# Fitting an antibody to thioredoxin

How does an antibody grip a surface that mixes greasy side chains, charges and exposed backbone? This site on bacterial thioredoxin has all three. Covering the greasy parts is generally favourable, but any polar group buried along the way gives up water and needs a new partner.

The target sequence: MASQDVLILDAKTFDLEITKKGGGPLLVDFWAEWCGPCRIMGPIVDKVAARFKGTARVGKVDVDENQALAARYAVVSIPTLLLFKDGQVVEHLVGTTTEENLVRLIEQHNS

The starting antibody Fv: VH: EVQLVESGGGLVQPGGSLRLSCAASGFTFGDPDMHWVRQAPGKGLEWVASIYLLVDSTYYADSVKGRFTISADTSKNTAYLQMNSLRAEDTAVYYCARSEIIGDIIFVTPFYWGQGTLVTVSS VL: DIQMTQSPSSLSASVGDRVTITCRASQSVFIYLAWYQQKPGKAPKLLIYSADTLQSGVPSRFSGSRSGTDFTLTISSLQPEDFATYYCQQSLKFSWTFGQGTKVEIK

Predicted structure:
Amino acid sequence: MASQDVLILDAKTFDLEITKKGGGPLLVDFWAEWCGPCRIMGPIVDKVAARFKGTARVGKVDVDENQALAARYAVVSIPTLLLFKDGQVVEHLVGTTTEENLVRLIEQHNS
Amino acid sequence: EVQLVESGGGLVQPGGSLRLSCAASGFTFGDPDMHWVRQAPGKGLEWVASIYLLVDSTYYADSVKGRFTISADTSKNTAYLQMNSLRAEDTAVYYCARSEIIGDIIFVTPFYWGQGTLVTVSS
Amino acid sequence: DIQMTQSPSSLSASVGDRVTITCRASQSVFIYLAWYQQKPGKAPKLLIYSADTLQSGVPSRFSGSRSGTDFTLTISSLQPEDFATYYCQQSLKFSWTFGQGTKVEIK
Repeated sequence: MASQDVLILDAKTFDLEITKKGGGPLLVDFWAEWCGPCRIMGPIVDKVAARFKGTARVGKVDVDENQALAARYAVVSIPTLLLFKDGQVVEHLVGTTTEENLVRLIEQHNS
Repeated sequence: EVQLVESGGGLVQPGGSLRLSCAASGFTFGDPDMHWVRQAPGKGLEWVASIYLLVDSTYYADSVKGRFTISADTSKNTAYLQMNSLRAEDTAVYYCARSEIIGDIIFVTPFYWGQGTLVTVSS
Repeated sequence: DIQMTQSPSSLSASVGDRVTITCRASQSVFIYLAWYQQKPGKAPKLLIYSADTLQSGVPSRFSGSRSGTDFTLTISSLQPEDFATYYCQQSLKFSWTFGQGTKVEIK
């Protein structure tokens, strides 16, 4: 079951989140239903969202529903995780990664 | 050392049932993915079923959906394939397989394979 | 499902030859492609994952490459132990698909 702590983003809500002041870092998971590695990433992203509730944000973008948004950030493989700080990409991860790695990267930018 | 050992194969009549086991050892057991891949005599490899305990999900090839059930007992480090309503075309060597984590990357492709167990479905 | 079309289905070669096997995916699988070696009566053995990354313990004469949806396994100088059947496999979707296999035989 998807976590309540994860934002479901489309082009409109994504733009609102990356321009939000004082929200902390934003981790965005670009994914699709048919993508096996993406489905492994889901529970990991849920754990990260719960861990950083109140200090960082986590969202998901379905690339089948948001092709233009994926193209804007040159997402050419999935899963792709982008970490945003102050509207700028500060981390770019391709493939499935661990909770520990994501926690470390968020903490590096959560100041 | 990672080891996967299949058992439970044998001769069975069409319409019969078998339960295959895959015992895993040699790694720290988190909630690993486990997979079954089969190979009919003289033929190529065909994916059958997968269980992903991390996401509490199972997936099946269309050819076996509704007849086969994959499951796992993490306390025994063992995966199972319950095969019901067996058909002649299910005759194959059945391999179990498992993926790997390398560095910070989780790979969901078979890195480790068992030796296989033969299932023969014949009158 | 993603079809994996492997060619050739078989080839004959001599020790020392350069061998090239190709695999075409029916749609993009990004880098989620692996190559396996299988000898008669044995389980498949992983050679290459992520399209071009050599598995630990696999000799450097094996290499993989990608161009779009076309993938290539190359053996730079064939050795006696390399006579086997080779399979490509996509892991982008949960419904894994394998190529039909390429049997490499002694000439």

Every structure and binding change here comes from computation, and none has been measured. Each mutant is compared with the baseline, the best design so far. Numbering runs sequentially along each chain. Antibody residues are marked heavy-chain or light-chain, and all others belong to the target.

## Around the target's W34 and I40

Q: Light-chain L92 rests against target W34 and shares a backbone hydrogen bond with G36. Does light-chain L92V reduce affinity for the target?

A: No, predicted affinity increases, and this mutant becomes the baseline. Valine keeps the backbone bond and gives up the W34 contact, so the contacts alone don't explain the gain.

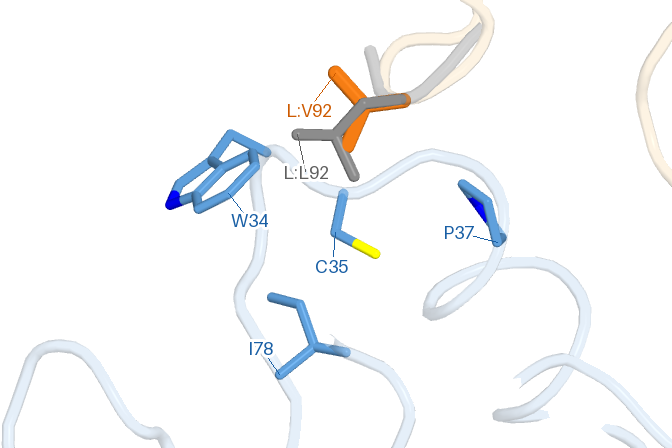
Light-chain L92V, with the old side chain in gray, the new one in orange, and target W34, C35, P37 and I78 in blue. These views use one predicted model apiece and draw its polar contacts as dashes; a bond that most other predictions lack is treated as absent in the text.

Q: Heavy-chain D33 has no lasting target contact, while heavy-chain Y52 leans on I40. Do heavy-chain D33G and Y52F together weaken or strengthen binding?

A: They strengthen it in the model, and both carry forward. Glycine makes no contact and phenylalanine stays on I40. Heavy-chain V55 gains I44, while light-chain F94 loses R39 and I40. Shedding polar groups near a greasy patch may help, though neither mutation can be credited alone.

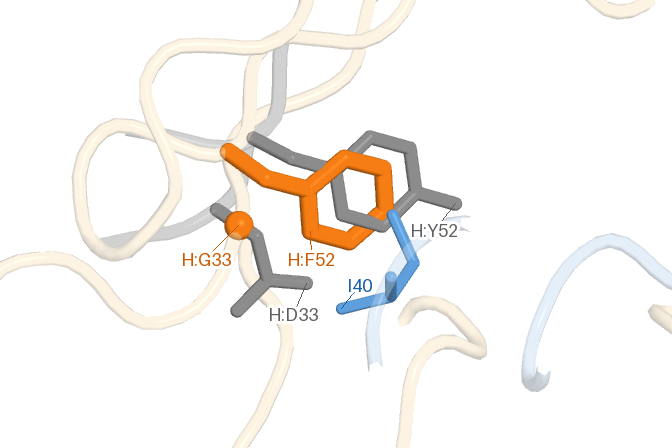
Heavy-chain Y52F and D33G, shown with target I40.

Q: Heavy-chain S57 makes no stable contact, and heavy-chain V108 only grazes P37 and I40. What verdict describes the binding consequence of heavy-chain S57E plus V108L?

A: Improvement, as predicted, so both join the baseline. Leucine settles against P37 and I40, while glutamate just brushes P43. The longer hydrophobic side chain plausibly fills a gap, although the glutamate may contribute too.

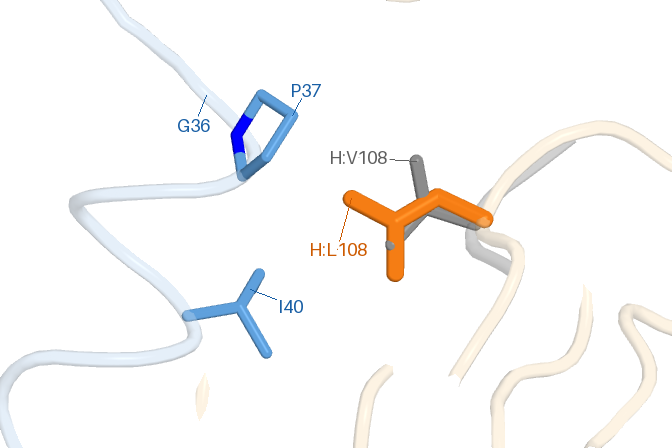
Heavy-chain V108L beside target G36, P37 and I40.

## The heavy-chain loops and their neighbours

Q: Heavy-chain Y59 touches R39 and I40. Heavy-chain I106 lies along T96, T97 and T98, pairing backbones with T96. How do heavy-chain Y59F and I106A affect the thermodynamic favourability of binding?

A: It drops sharply in the prediction, and the baseline stands. No reliable bound arrangement emerges, so there are no new contacts to read. One possibility is that alanine is too small to support the loop against the threonines.

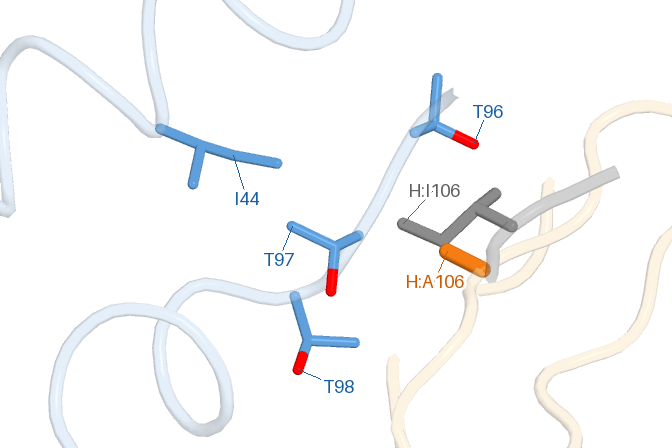
Heavy-chain I106A with target I44, T96, T97 and T98.

Q: Heavy-chain L54 hydrogen-bonds through its backbone to K47, and heavy-chain I105 skims V94 and T96. Do heavy-chain L54F and I105Q reduce affinity?

A: No, computed affinity rises, and both are kept. Phenylalanine meets I40, and glutamine hydrogen-bonds to the backbone of V94. Each seems suited to its surroundings, a ring on a greasy side chain and an amide on exposed backbone, but their shares can't be separated.

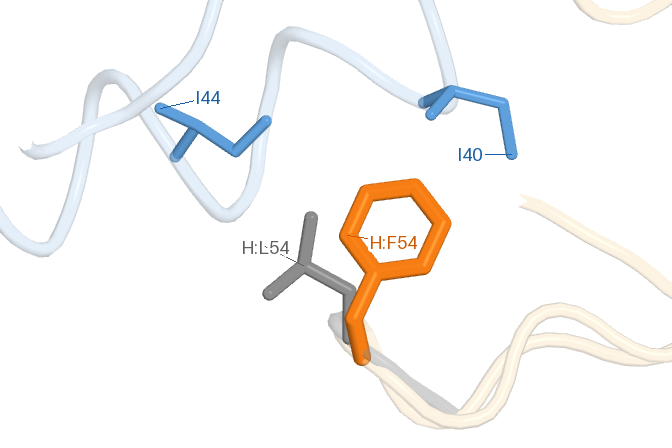
Heavy-chain L54F near target I40 and I44.

Q: Heavy-chain D104 forms a salt bridge with target R104, touches N101 and makes a backbone hydrogen bond to T97. Light-chain F30 covers W34, V76, S77 and I78. Do heavy-chain D104L and light-chain F30N weaken or strengthen binding?

A: They greatly weaken predicted binding and are dropped. Leucine retains T97 and N101 but cannot form the salt bridge. Asparagine touches S77 and bonds to the V76 backbone, leaving W34 and I78. The lost charge pair, the lost aromatic cover or both could be responsible.

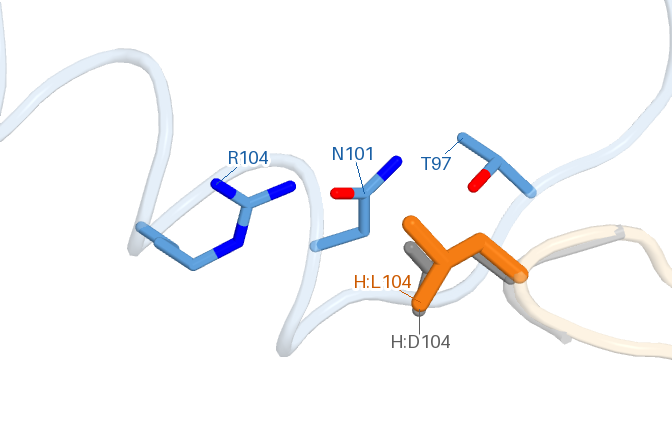
Heavy-chain D104L with target T97, N101 and R104.

Q: Heavy-chain L53 has no persistent contact with the target. What is the binding consequence of heavy-chain L53P?

A: None: predicted binding is about the same, and the baseline keeps leucine. Proline makes no contact either, though heavy-chain F54 picks up I44. The loop apparently tolerates a stiffer residue here.

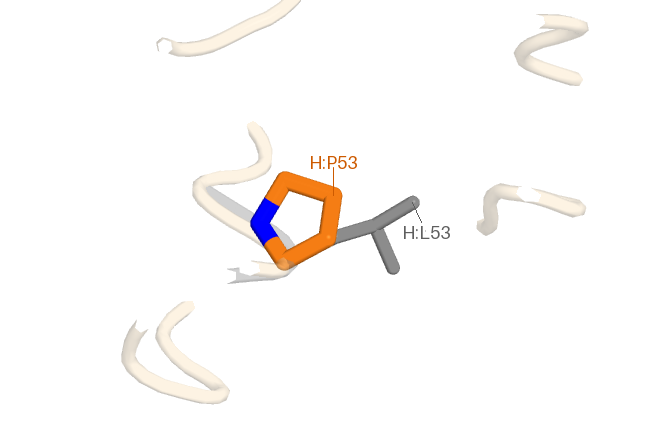
Heavy-chain L53P, with no target residue near enough to draw.

Q: Heavy-chain F107, heavy-chain T109 and light-chain I31 all lack steady target contacts. How is the favourability of binding affected by heavy-chain F107Y and T109N with light-chain I31F?

A: It goes up in the model, and all three enter the baseline. None of the new residues engages the target, and light-chain Y32 loses its packing against I78. The contacts leave this gain unexplained.

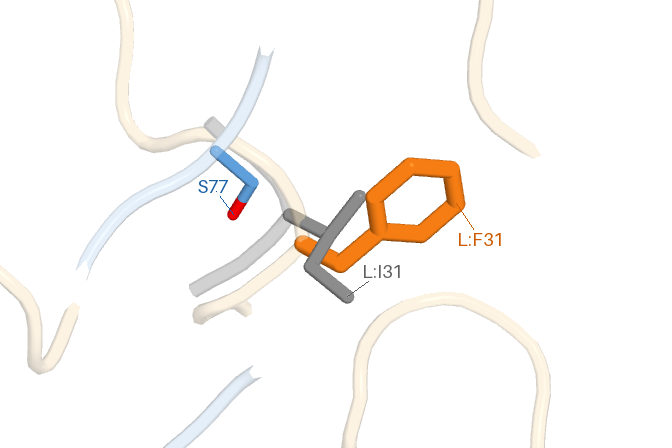
Light-chain I31F with target S77.

## The light-chain aromatics and the threonine stretch

Q: Light-chain Y32 sits against P37 and hydrogen-bonds to the backbone of I78. Does light-chain Y32G reduce affinity?

A: Yes, predicted affinity falls steeply, so tyrosine stays. Glycine makes neither contact. Because this mutation comes alone, the loss traces to this position, where tyrosine probably does two jobs: its ring covers a proline while its hydroxyl satisfies a backbone group.

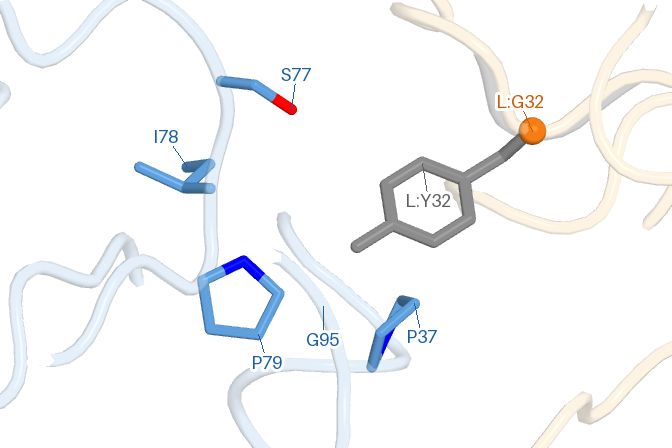
Light-chain Y32G among target P37, S77, I78, P79 and G95.

Q: Heavy-chain I101 has no stable contact, heavy-chain D104 engages target T97, N101 and R104, and heavy-chain I106 spans T96 to T98. Do heavy-chain I101V, D104G and I106V weaken or strengthen binding?

A: They weaken it in the prediction, and none is kept. Heavy-chain V101 grazes T98. Glycine makes backbone bonds to T97 and T98 but loses N101 and the salt bridge, while heavy-chain V106 keeps its T96 bond but no longer reaches T98. Backbone bonds apparently don't make up for the trimmed side chains.

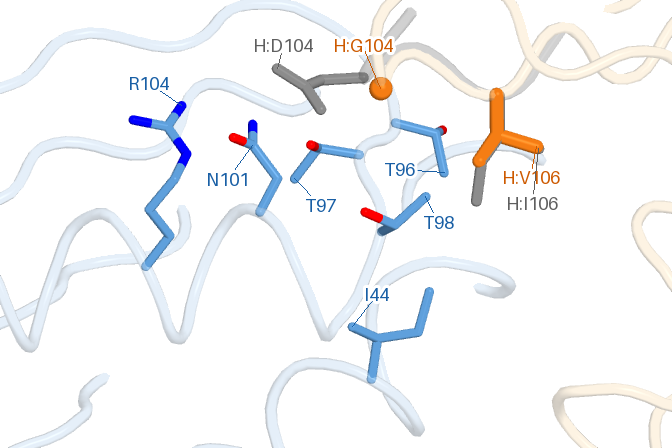
Heavy-chain I106V and D104G with target I44, T96, T97, T98, N101 and R104.

Q: Light-chain Y32 holds P37 and the I78 backbone, and light-chain S91 lightly touches P37. Which word sums up the effect of light-chain Y32L plus S91A on binding?

A: Decline, and the model makes it a large one. The baseline is unchanged. Both new residues merely brush P37, and the I78 bond is gone. Greasiness alone seems a poor substitute for tyrosine, although the alanine may share the blame.

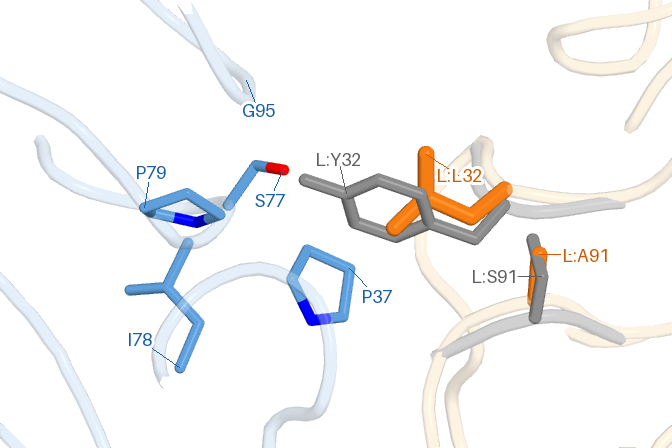
Light-chain Y32L and S91A near target P37, S77, I78, P79 and G95.

Q: Heavy-chain F52 contacts I40, light-chain F30 covers W34 and V76 to I78, and light-chain Y32 bridges P37 and I78. How do heavy-chain F52W and light-chain F30Y and Y32F affect the favourability of binding?

A: Computed favourability goes far down, and all three are discarded. Tryptophan keeps I40, but heavy-chain V55, E57 and L108 lose it. Light-chain Y30 loses V76, and light-chain F32 keeps P37 without the I78 bond. Crowding around I40 and the missing hydroxyl are both plausible causes.

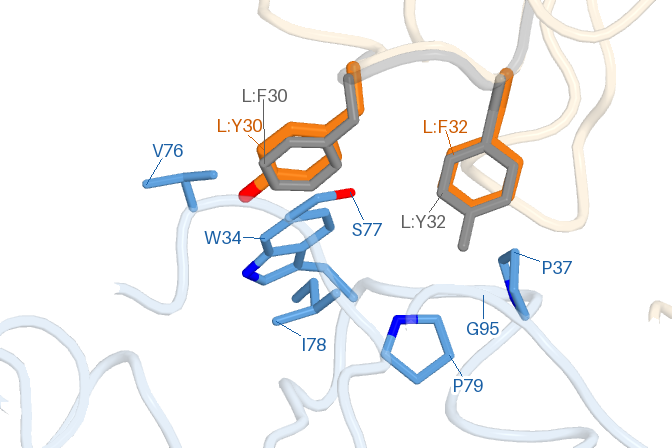
Light-chain F30Y and Y32F with target residues including W34, P37, V76, S77 and I78.

Q: Heavy-chain I101 has no regular partner on the target, while light-chain F30 rests on W34, V76, S77 and I78. Do heavy-chain I101F and light-chain F30W reduce affinity?

A: Yes, affinity is predicted to decrease, so the baseline holds. The new phenylalanine reaches T98, tryptophan trades packing on V76 for a bond to its backbone, and heavy-chain F54 gains I44. These added contacts don't account for the decline, though the larger rings might introduce strain.

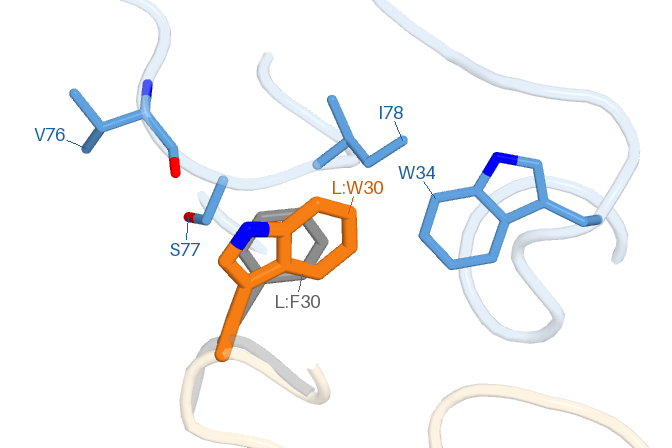
Light-chain F30W against target W34, V76, S77 and I78.

## Along the helix from G36 to I44

Q: Heavy-chain Y59 lies against R39, and light-chain V92 shares a backbone bond with G36. Do heavy-chain Y59D and light-chain V92Y weaken or strengthen binding?

A: They weaken modelled binding, and neither carries forward. Heavy-chain D59 and E57 both form salt bridges with R39, and the new tyrosine adds W34, C35 and P37. Heavy-chain F54 and I101 also gain contacts, while light-chain F30 loses V76. Perhaps the salt bridges don't repay the cost of shedding water, or light-chain position 92 prefers a small residue, as valine's advantage over leucine suggests.

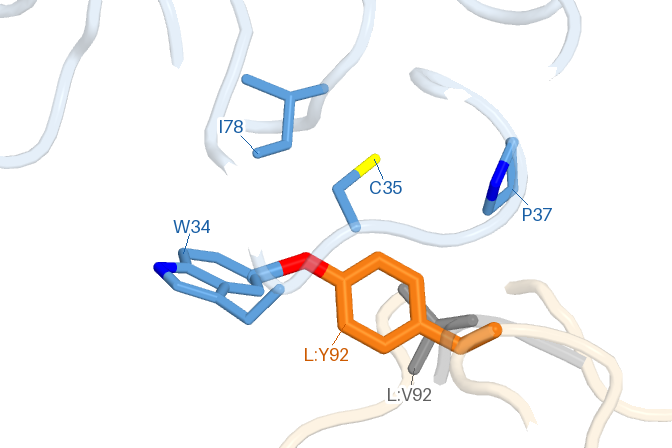
Light-chain V92Y with target W34, C35, P37 and I78.

Q: Heavy-chain Y59 contacts R39 in the baseline. What is the binding consequence of heavy-chain Y59F alone?

A: None to speak of in the prediction, and tyrosine remains. Phenylalanine keeps R39 and adds I40, so the hydroxyl looks dispensable. That points to heavy-chain I106A as the likelier cause of the earlier pair's large loss, although the baseline has since changed.

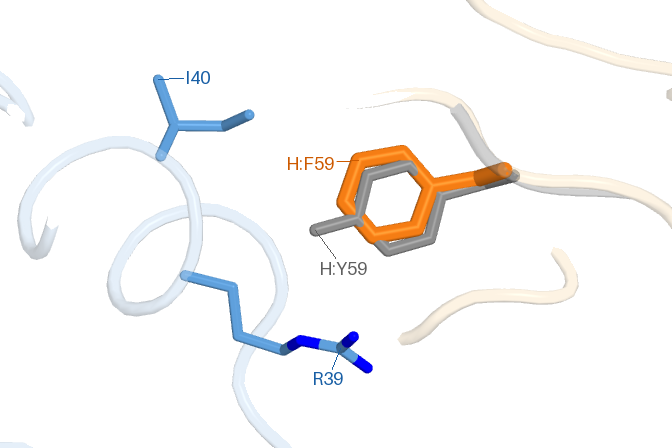
Heavy-chain Y59F beside target R39 and I40.

Q: Heavy-chain V55 nestles against I40, P43 and I44, and heavy-chain L108 against P37 and I40. How do heavy-chain V55L and L108F affect the thermodynamic favourability of binding?

A: It is predicted to fall a long way, and the pair is set aside. Leucine loses P43, and phenylalanine trades P37 for T96. Heavy-chain I106 gains a hydrogen bond to T96, but heavy-chain F54 and E57 lose I40. The extra bulk probably disrupts an already snug fit.

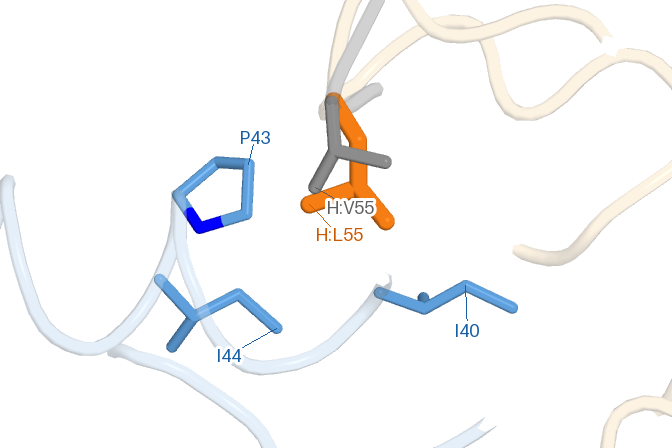
Heavy-chain V55L with target I40, P43 and I44.

Q: Light-chain Y32 presses on P37 and bonds to the I78 backbone. Does light-chain Y32R reduce affinity?

A: Yes, computed affinity decreases greatly, and tyrosine is retained. Arginine still touches P37 but hydrogen-bonds to T96 instead, and heavy-chain E57 loses I40. Every replacement tried here loses the I78 bond, which suggests that this particular partner matters.

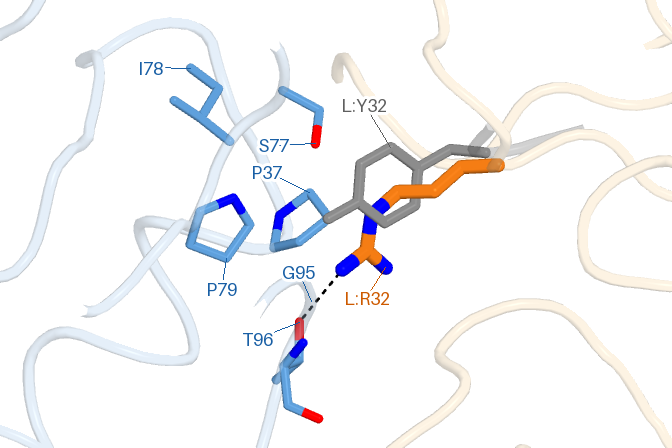
Light-chain Y32R among target P37, S77, I78, P79, G95 and T96.

## The whole interface

The best design combines heavy-chain D33G, Y52F, L54F, S57E, I105Q, F107Y, V108L and T109N with light-chain I31F and L92V. It is predicted to bind far better than the starting antibody, with a confidently modelled interface.

Its sequence: VH: EVQLVESGGGLVQPGGSLRLSCAASGFTFGDPGMHWVRQAPGKGLEWVASIFLFVDETYYADSVKGRFTISADTSKNTAYLQMNSLRAEDTAVYYCARSEIIGDQIYLNPFYWGQGTLVTVSS VL: DIQMTQSPSSLSASVGDRVTITCRASQSVFFYLAWYQQKPGKAPKLLIYSADTLQSGVPSRFSGSRSGTDFTLTISSLQPEDFATYYCQQSVKFSWTFGQGTKVEIK

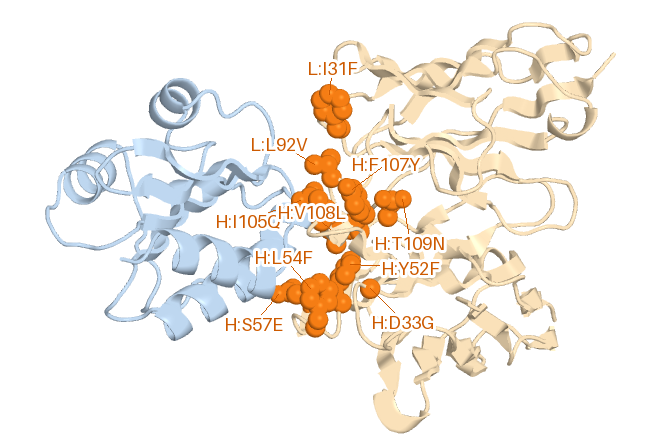
The final complex, with the target in pale blue, the antibody in pale orange and the mutated side chains as orange spheres.

The predictions favour a close-fitting hydrophobic cover over target P37, I40, P43 and I44, supplied by heavy-chain F52, F54, V55 and L108. Heavy-chain position 59 accepts tyrosine or phenylalanine against R39.

They also favour partners for exposed backbone. The clearest case is light-chain Y32, with its ring on P37 and its hydrogen bond to I78. Heavy-chain Q105 bonds to V94, heavy-chain I106 to T96, and the compact light-chain V92 to G36. Combined mutants suggest, less directly, keeping the full isoleucine at heavy-chain 106, an acid at heavy-chain 104 facing target R104, and phenylalanine at light-chain 30.

The predictions argue against replacing light-chain Y32, trimming the side chains along the threonines, or adding further bulk around I40. Extra contacts alone are no assurance of better predicted binding.